# Nanobody mutations against a Streptomycetaceae helix-turn-helix domain-containing protein

Target sequence: MTFQPEQLIRSAADLAMSLRDLRKRAGLSQIRLAQRCAMSQTKLSNIETGRVSPNLVDVELILRALEASPDVTALKS

Starting nanobody, numbered sequentially along the chain: QVQLVESGGGLVQPGGSLRLSCAASGIPLIILRSGWYRQAPGKQRELVARSSLGGLTDYADSVKGRFTISRDNDKSTVYLQMNSLKPEDTAVYYCNIYVVNLRTLLTIDSWGQGTQVTVSS

The two are predicted to dock like this:
Amino acid sequence: MTFQPEQLIRSAADLAMSLRDLRKRAGLSQIRLAQRCAMSQTKLSNIETGRVSPNLVDVELILRALEASPDVTALKS
Amino acid sequence: QVQLVESGGGLVQPGGSLRLSCAASGIPLIILRSGWYRQAPGKQRELVARSSLGGLTDYADSVKGRFTISRDNDKSTVYLQMNSLKPEDTAVYYCNIYVVNLRTLLTIDSWGQGTQVTVSS
Repeated sequence: MTFQPEQLIRSAADLAMSLRDLRKRAGLSQIRLAQRCAMSQTKLSNIETGRVSPNLVDVELILRALEASPDVTALKS
Repeated sequence: QVQLVESGGGLVQPGGSLRLSCAASGIPLIILRSGWYRQAPGKQRELVARSSLGGLTDYADSVKGRFTISRDNDKSTVYLQMNSLKPEDTAVYYCNIYVVNLRTLLTIDSWGQGTQVTVSS
């Protein structure tokens, strides 16, 4: 017998909000994150507001970019 | 459906250490946020530690400097290293993992069954 954890499946709008929140917590502007993802700032903004649904490639690019660089640190320059 | 495996709890003397683990599996996923909460008998569940993708963390004031949350993305596992344990840390500890399902692109908020930690006086 395996235990089944309590789970709540969220809406697609929750992904959009989560991506925005993760970007903001990482200290990245939309312009900077979009450059790392090779997408336009407009596309990233539309994804974060839920105006455009991201595909799997978009999501992976965004999350990998967030994961790889915590933010611009004091070592800039 | 996400499967969570919690481990690492038990009985320990004051001043001791324990390491809790919470491994997520069952679907292709990326962990967006993870955290540990605890609940002592007769008390409300409280946040202990929370981490987001990108490395930002929050700790309850009562555990700062003693507890450390970490993650291993390759194993989809979250850890809570608990040092300098005190009797007031006695509680059931729950992992909470918020993931994106890579097949559906929906997010899932999952809670573990809980792991007892007892610090005997």

All structures and outcomes here come from model predictions, and none is an experimental measurement.

## 1. L106->F and S110->E

In CDR3, L106 packs against target I9, S11 and A12, while S110 grazes target E6 and Q7. The candidate is a much poorer predicted binder, and the starting design remains the incumbent. No reliable pose emerges. Glutamate might repel target E6, but the two mutations cannot be separated.

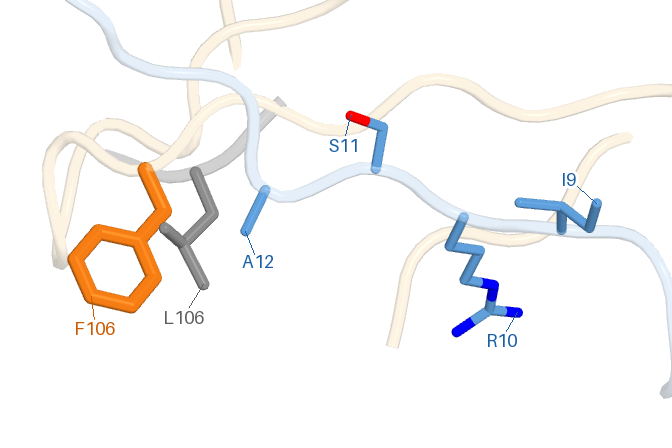
L106->F beside target I9, R10, S11 and A12, with the old side chain gray, the new one orange and target residues blue. These views use one predicted model apiece and draw its polar contacts as dashes; the discussion ignores those that don't recur across predictions.

## 2. Y98->R and I108->S

CDR3 residue Y98 hydrogen-bonds to target S18, and I108 rests on target Q7. Predicted binding is reduced. R98 keeps the hydrogen bond but sits near target R10, where like charges probably repel. S108 makes no lasting contact, and binder L106 loses target I9 and A12.

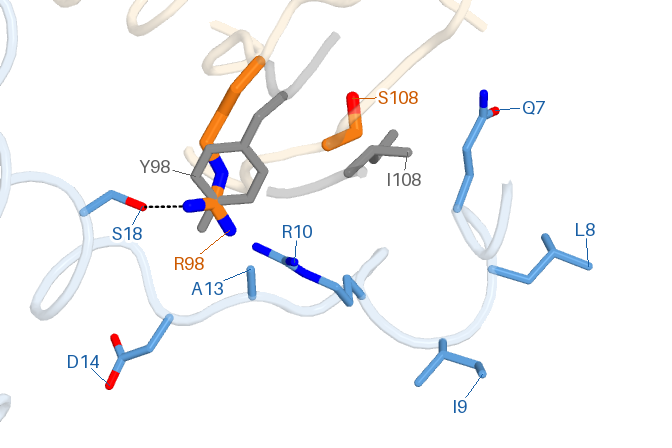
Y98->R and I108->S with target Q7, R10 and S18.

## 3. L106->V and D109->I

L106 covers target I9, S11 and A12. D109, also in CDR3, pairs its backbone with target L8 and forms a salt bridge with target R10. The result is a large predicted loss. I109 keeps the backbone bond and packs on L8, but cannot form the salt bridge, while V106 reaches only I9 and R10. A new bridge from binder R33 to target D21 apparently does not compensate.

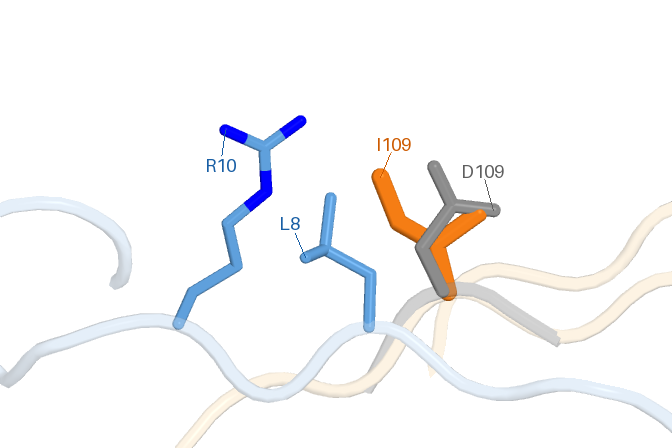
D109->I next to target L8 and R10.

## 4. S52->Y and L105->D

S52 in CDR2 hydrogen-bonds to target R25, and L105 in CDR3 lies against target N55, L56 and V59. This candidate is expected to be a far weaker binder. The model cannot place it with confidence. A charge on that largely nonpolar patch is plausibly costly, and tyrosine may crowd position 52.

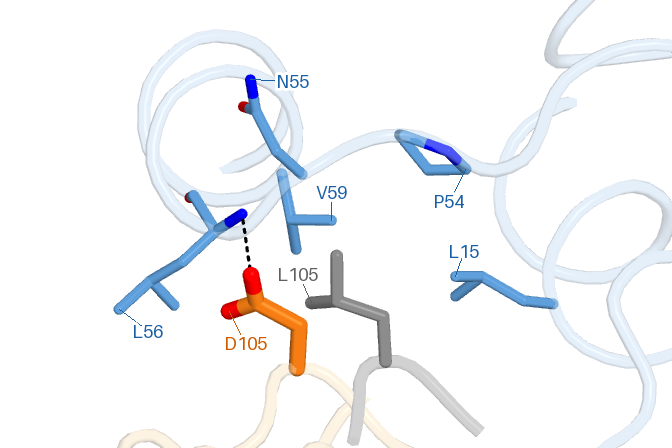
L105->D among target N55, L56 and V59.

## 5. S52->K and T107->S

S52 bonds to target R25. CDR3 residue T107 pairs backbones with target R10 and packs against R10 and L15. The mutations are predicted to be strongly deleterious, leaving no dependable pose. Lysine would bring bulk and positive charge toward R25, and serine lacks threonine's methyl group for packing, so either could contribute.

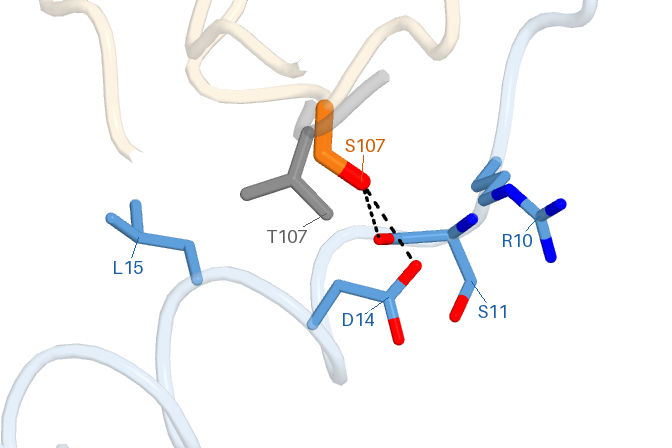
T107->S near target R10 and L15.

## 6. S52->A and L56->G

Both CDR2 residues meet target R25, S52 by a hydrogen bond and L56 by packing. Predicted binding is improved, and this candidate becomes the incumbent. A52 only brushes target L22 and R25, and G56 has no persistent contact. The contacts do not explain the gain, though the serine's hydrogen bond is evidently dispensable.

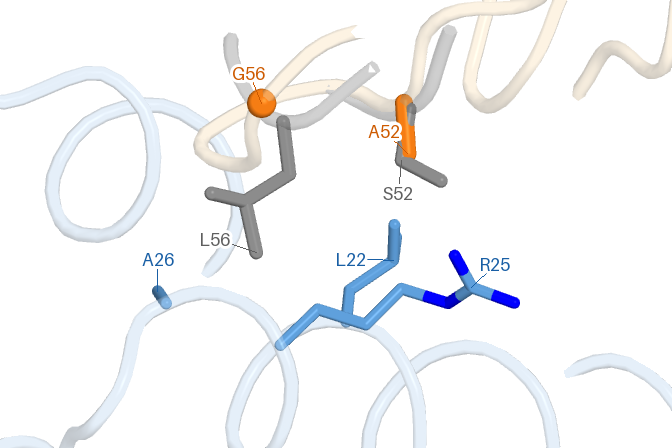
S52->A and L56->G facing target L22, R25 and A26.

## 7. I30->W and L53->W

I30 in CDR1 touches target L63, and L53 in CDR2 sits on target L63, L66 and E67. The candidate is a poorer predicted binder. W30 adds target R64, while W53 adds target L22 and a hydrogen bond to the L63 backbone. However, binder N73 loses its bond to E67 and L106 loses target A12, suggesting that the rings disturb the fit elsewhere.

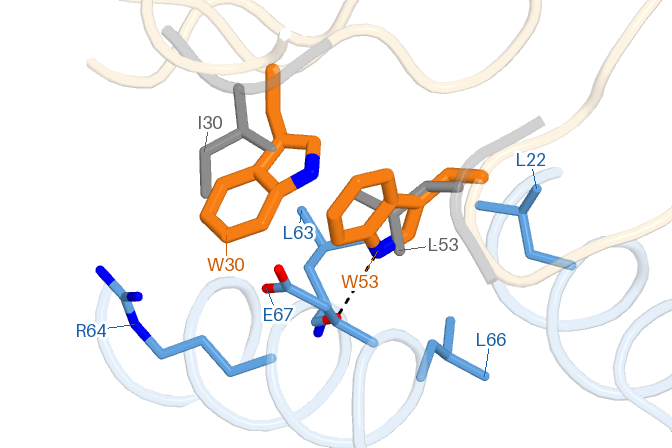
I30->W and L53->W against target L22, L63, R64, L66 and E67.

## 8. R33->A and S110->R

In the incumbent, CDR1 residue R33 forms a salt bridge with target D21, and S110 contacts target Q7. The pair gives a predicted loss. R110 reaches target P5 as well as Q7, and binder Y98 gains packing on target R10 and S18. These additions probably fail to offset the salt bridge removed by A33 and the lost contact between binder L53 and target L66.

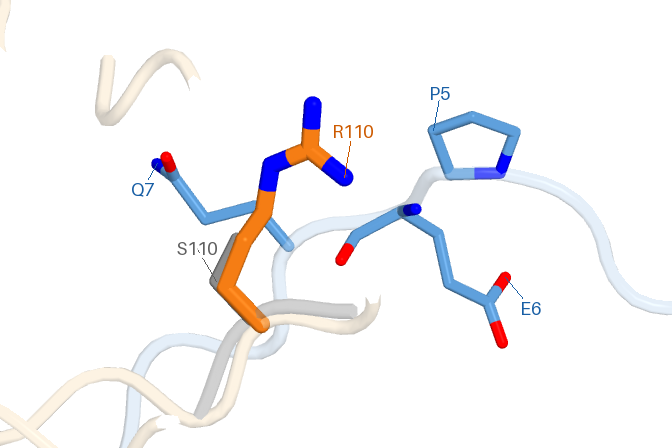
S110->R alongside target P5, E6 and Q7.

## 9. L53->H and L106->Y

L53 packs on target L63, L66 and E67, and L106 on target I9, S11 and A12. Weaker binding is expected. H53 gains target L22 and a bond to the L63 backbone but gives up L66, while Y106 retains only I9. Leucine may fit these surfaces better than a polar ring does.

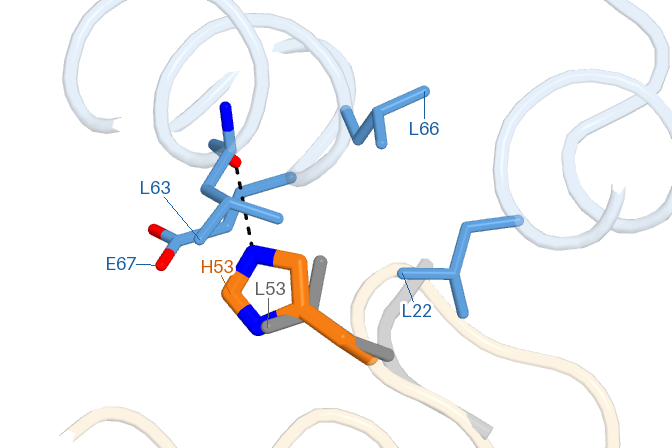
L53->H with target L22, L63, L66 and E67.

## 10. L53->N and G54->W

L53 lies on target L63, L66 and E67, and its CDR2 neighbor G54 skims target A26, L66 and E67. Predicted binding is sharply reduced, and no trustworthy pose is found. Asparagine would weaken nonpolar packing, and tryptophan may not fit a turn built around glycine.

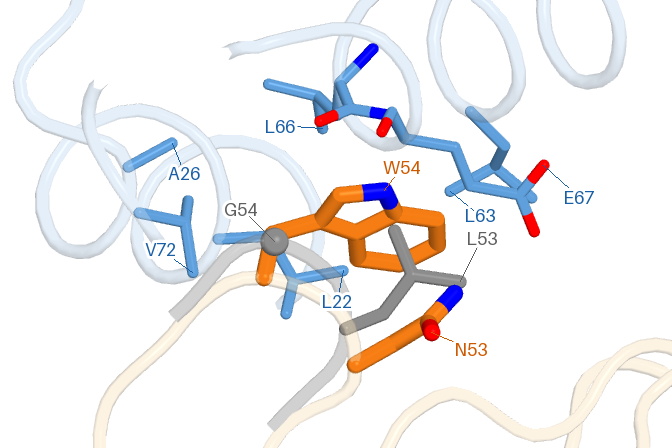
L53->N and G54->W near target A26, L63, L66 and E67.

## 11. L106->M and S110->Y

L106 contacts target I9, S11 and A12, and S110 contacts target Q7. The candidate is a far poorer predicted binder. M106 packs on I9 and R10 instead, and Y110 touches target P5 and hydrogen-bonds to Q7. The cost may lie nearby, where binder V2 loses its backbone bond to Q7 and D109 its salt bridge to R10. Binder L53 also leaves target L66.

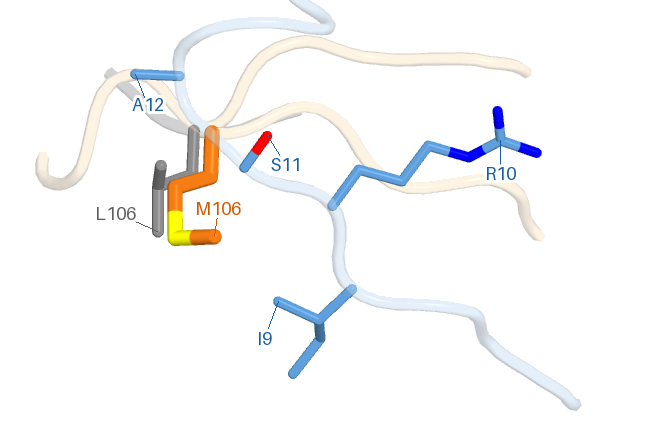
L106->M beside target I9, R10, S11 and A12.

## 12. I30->V and D109->G

I30 rests on target L63, while D109 supplies a backbone bond to target L8 and the salt bridge to target R10. A large predicted loss follows. V30 still touches L63, but G109 makes neither of the aspartate's interactions. Binder T107 also loses its backbone bond to R10, and L106 leaves target I9. Flexible glycine probably loosens the pairing between CDR3 and the target's strand.

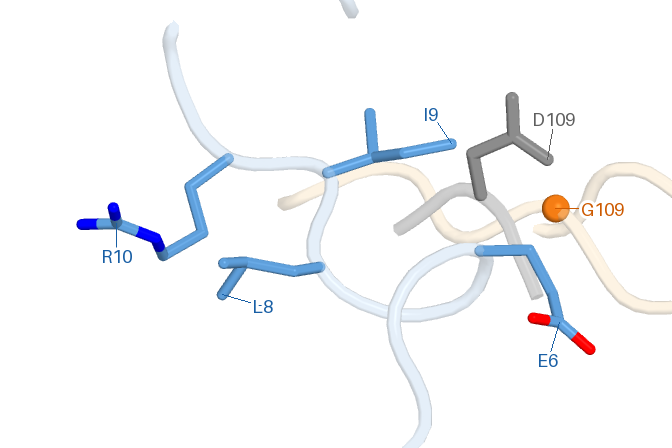
D109->G opposite target L8, I9 and R10.

## 13. T107->L and I108->Q

T107 pairs with the backbone of target R10 and touches target L15, while I108 lightly contacts target Q7, L8 and I9. The mutations are predicted to be highly deleterious. The pose shifts, with L107 on target D14 and L15 and Q108 grazing Q7 and L8. Backbone bonds from binder V2, position 107 and D109 disappear. Both original residues are beta-branched, which may help hold the strand extended.

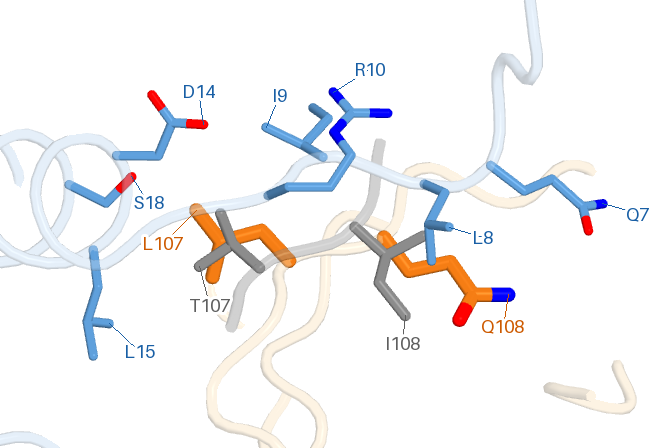
T107->L and I108->Q along target Q7, L8, R10, D14 and L15.

## 14. Y98->H and L106->F

Y98 bonds to target S18, and L106 spans target I9, S11 and A12. Predicted binding is essentially unchanged, and the incumbent stays. F106 keeps only I9, but H98 and binder T107 now hydrogen-bond to target D14, and binder R33 to S18, perhaps balancing the lost packing. Phenylalanine is tolerated here, which casts suspicion on S110->E in candidate 1, although the backgrounds differ.

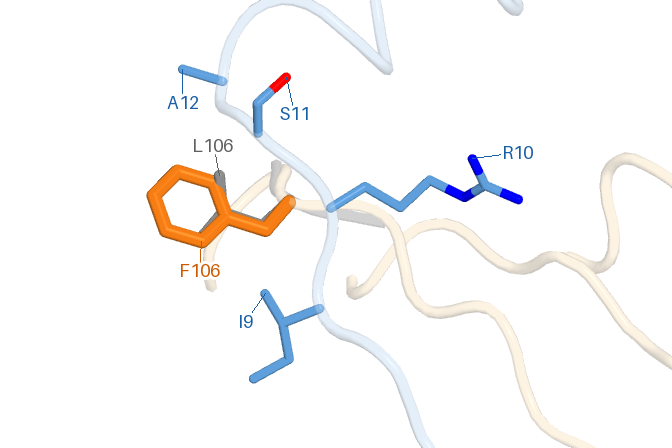
L106->F shown with target I9, R10, S11 and A12.

## 15. L53->W and L102->I

L53 contacts target L63, L66 and E67, and CDR3 residue L102 packs on target L56. A much weaker binder is expected. I102 keeps its contact, and W53 again adds target L22 and the L63 backbone bond. As in candidate 7, binder N73 loses E67 and L106 loses target A12, which suggests that tryptophan displaces them. Binder L105 also slips off target V59.

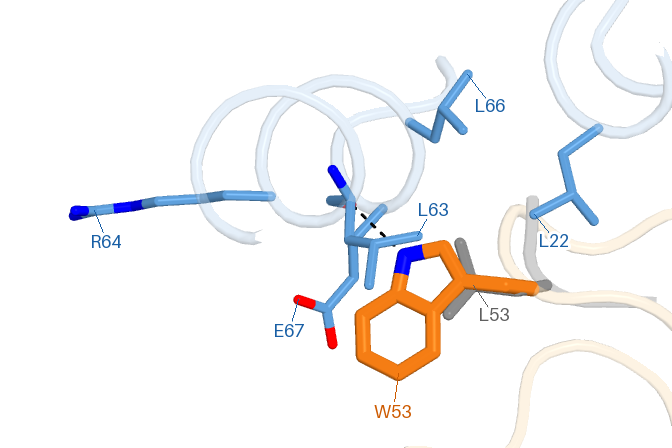
L53->W amid target L22, L63, L66 and E67.

## 16. G56->Y and I108->V

G56 has no lasting target contact, and I108 only grazes target Q7, L8 and I9. This candidate is a better predicted binder and becomes the incumbent. Y56 packs against target R25 and hydrogen-bonds to it, while V108 keeps the same light contacts. An aromatic ring with a hydroxyl suits arginine and is the likelier source of the gain, though neither mutation is tested alone.

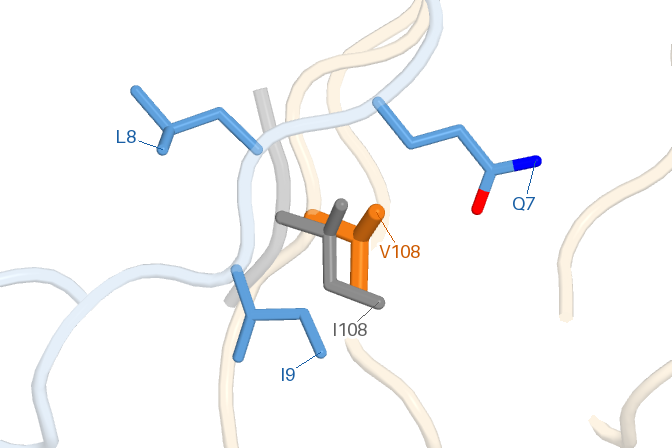
I108->V beside target Q7, L8 and I9.

## 17. Y98->T and S110->H

Y98 bonds to target S18, and S110 brushes target E6 and Q7. The combination is predicted to be deleterious. T98 makes no stable contact, probably because it is too short, and H110 merely grazes Q7. Binder T107 gains a bond to target D14, but V2 loses its backbone bond to Q7.

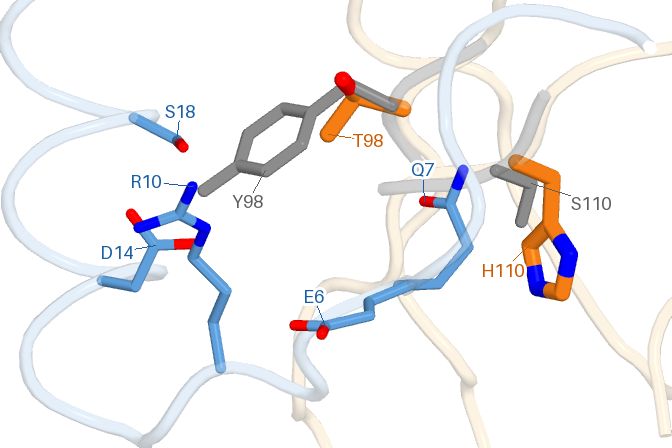
Y98->T and S110->H with target E6, Q7, D14 and S18.

## 18. L106->G and V108->I

L106 packs on target I9, S11 and A12, and V108 skims target Q7, L8 and I9. Predicted binding is greatly reduced. Neither new residue holds a contact, and the backbone bonds from binder V2, T107 and D109 vanish. Since earlier incumbents accommodate isoleucine, glycine is the likelier cause, removing packing and freeing the backbone.

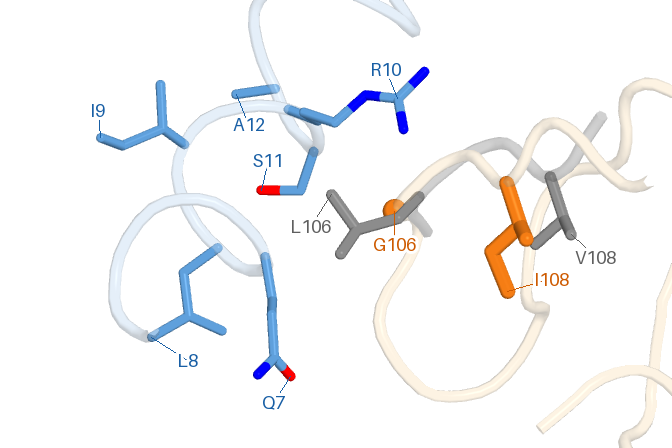
L106->G and V108->I along target Q7 to A12.

## 19. L105->G and S110->E

L105 sits against target N55 and L56, and S110 lightly touches target E6 and Q7. The outcome is a large predicted loss, with no credible pose. Glycine would strip away nonpolar packing, and glutamate could repel E6, as proposed for candidate 1.

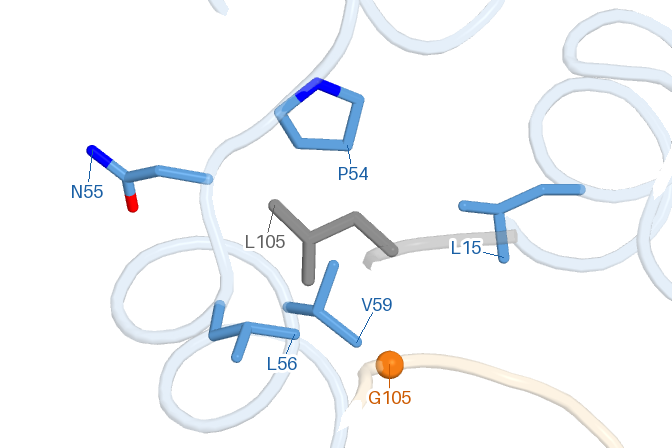
L105->G near target N55, L56 and V59.

## The final design and what the target favors

Candidate 16 is the best overall, carrying S52->A, L56->Y and I108->V relative to the start. It is a far better predicted binder than the starting design, with a moderately confident interface.

Final sequence: QVQLVESGGGLVQPGGSLRLSCAASGIPLIILRSGWYRQAPGKQRELVARSALGGYTDYADSVKGRFTISRDNDKSTVYLQMNSLKPEDTAVYYCNIYVVNLRTLLTVDSWGQGTQVTVSS

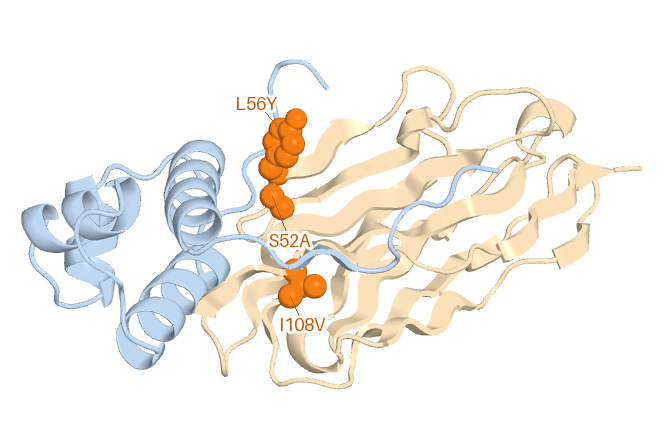
The final complex, with the target pale blue, the binder pale orange and side chains that differ from the start as orange spheres.

The predictions favor a binder that runs alongside target E6 to R10, with backbone bonds from binder V2, T107, D109 and W111. They favor aspartate at 109 opposite target R10, compact beta-branched residues at 107 and 108, and a small serine at 110. Leucine at 106 gives the fullest coverage of target I9, S11 and A12, although phenylalanine is tolerated together with H98.

Against the target's helices, the predictions favor aliphatic packing: binder I30, L32 and L53 around target L63, and binder L102 and L105 on target L56. A small residue at 52 with tyrosine at 56 suits target R25. Position 98 appears to need a hydrogen-bonding side chain long enough to reach target S18 or D14.

Because every candidate pairs two mutations, individual penalties remain inferences. The predictions disfavor glycine at 105, 106 or 109, charge at 105, long or bulky residues at 52, 54 or 110, rings or polar groups at 53, and positive charge near target R10. Extra local contacts tend not to pay when the strand pairing or packing elsewhere is lost.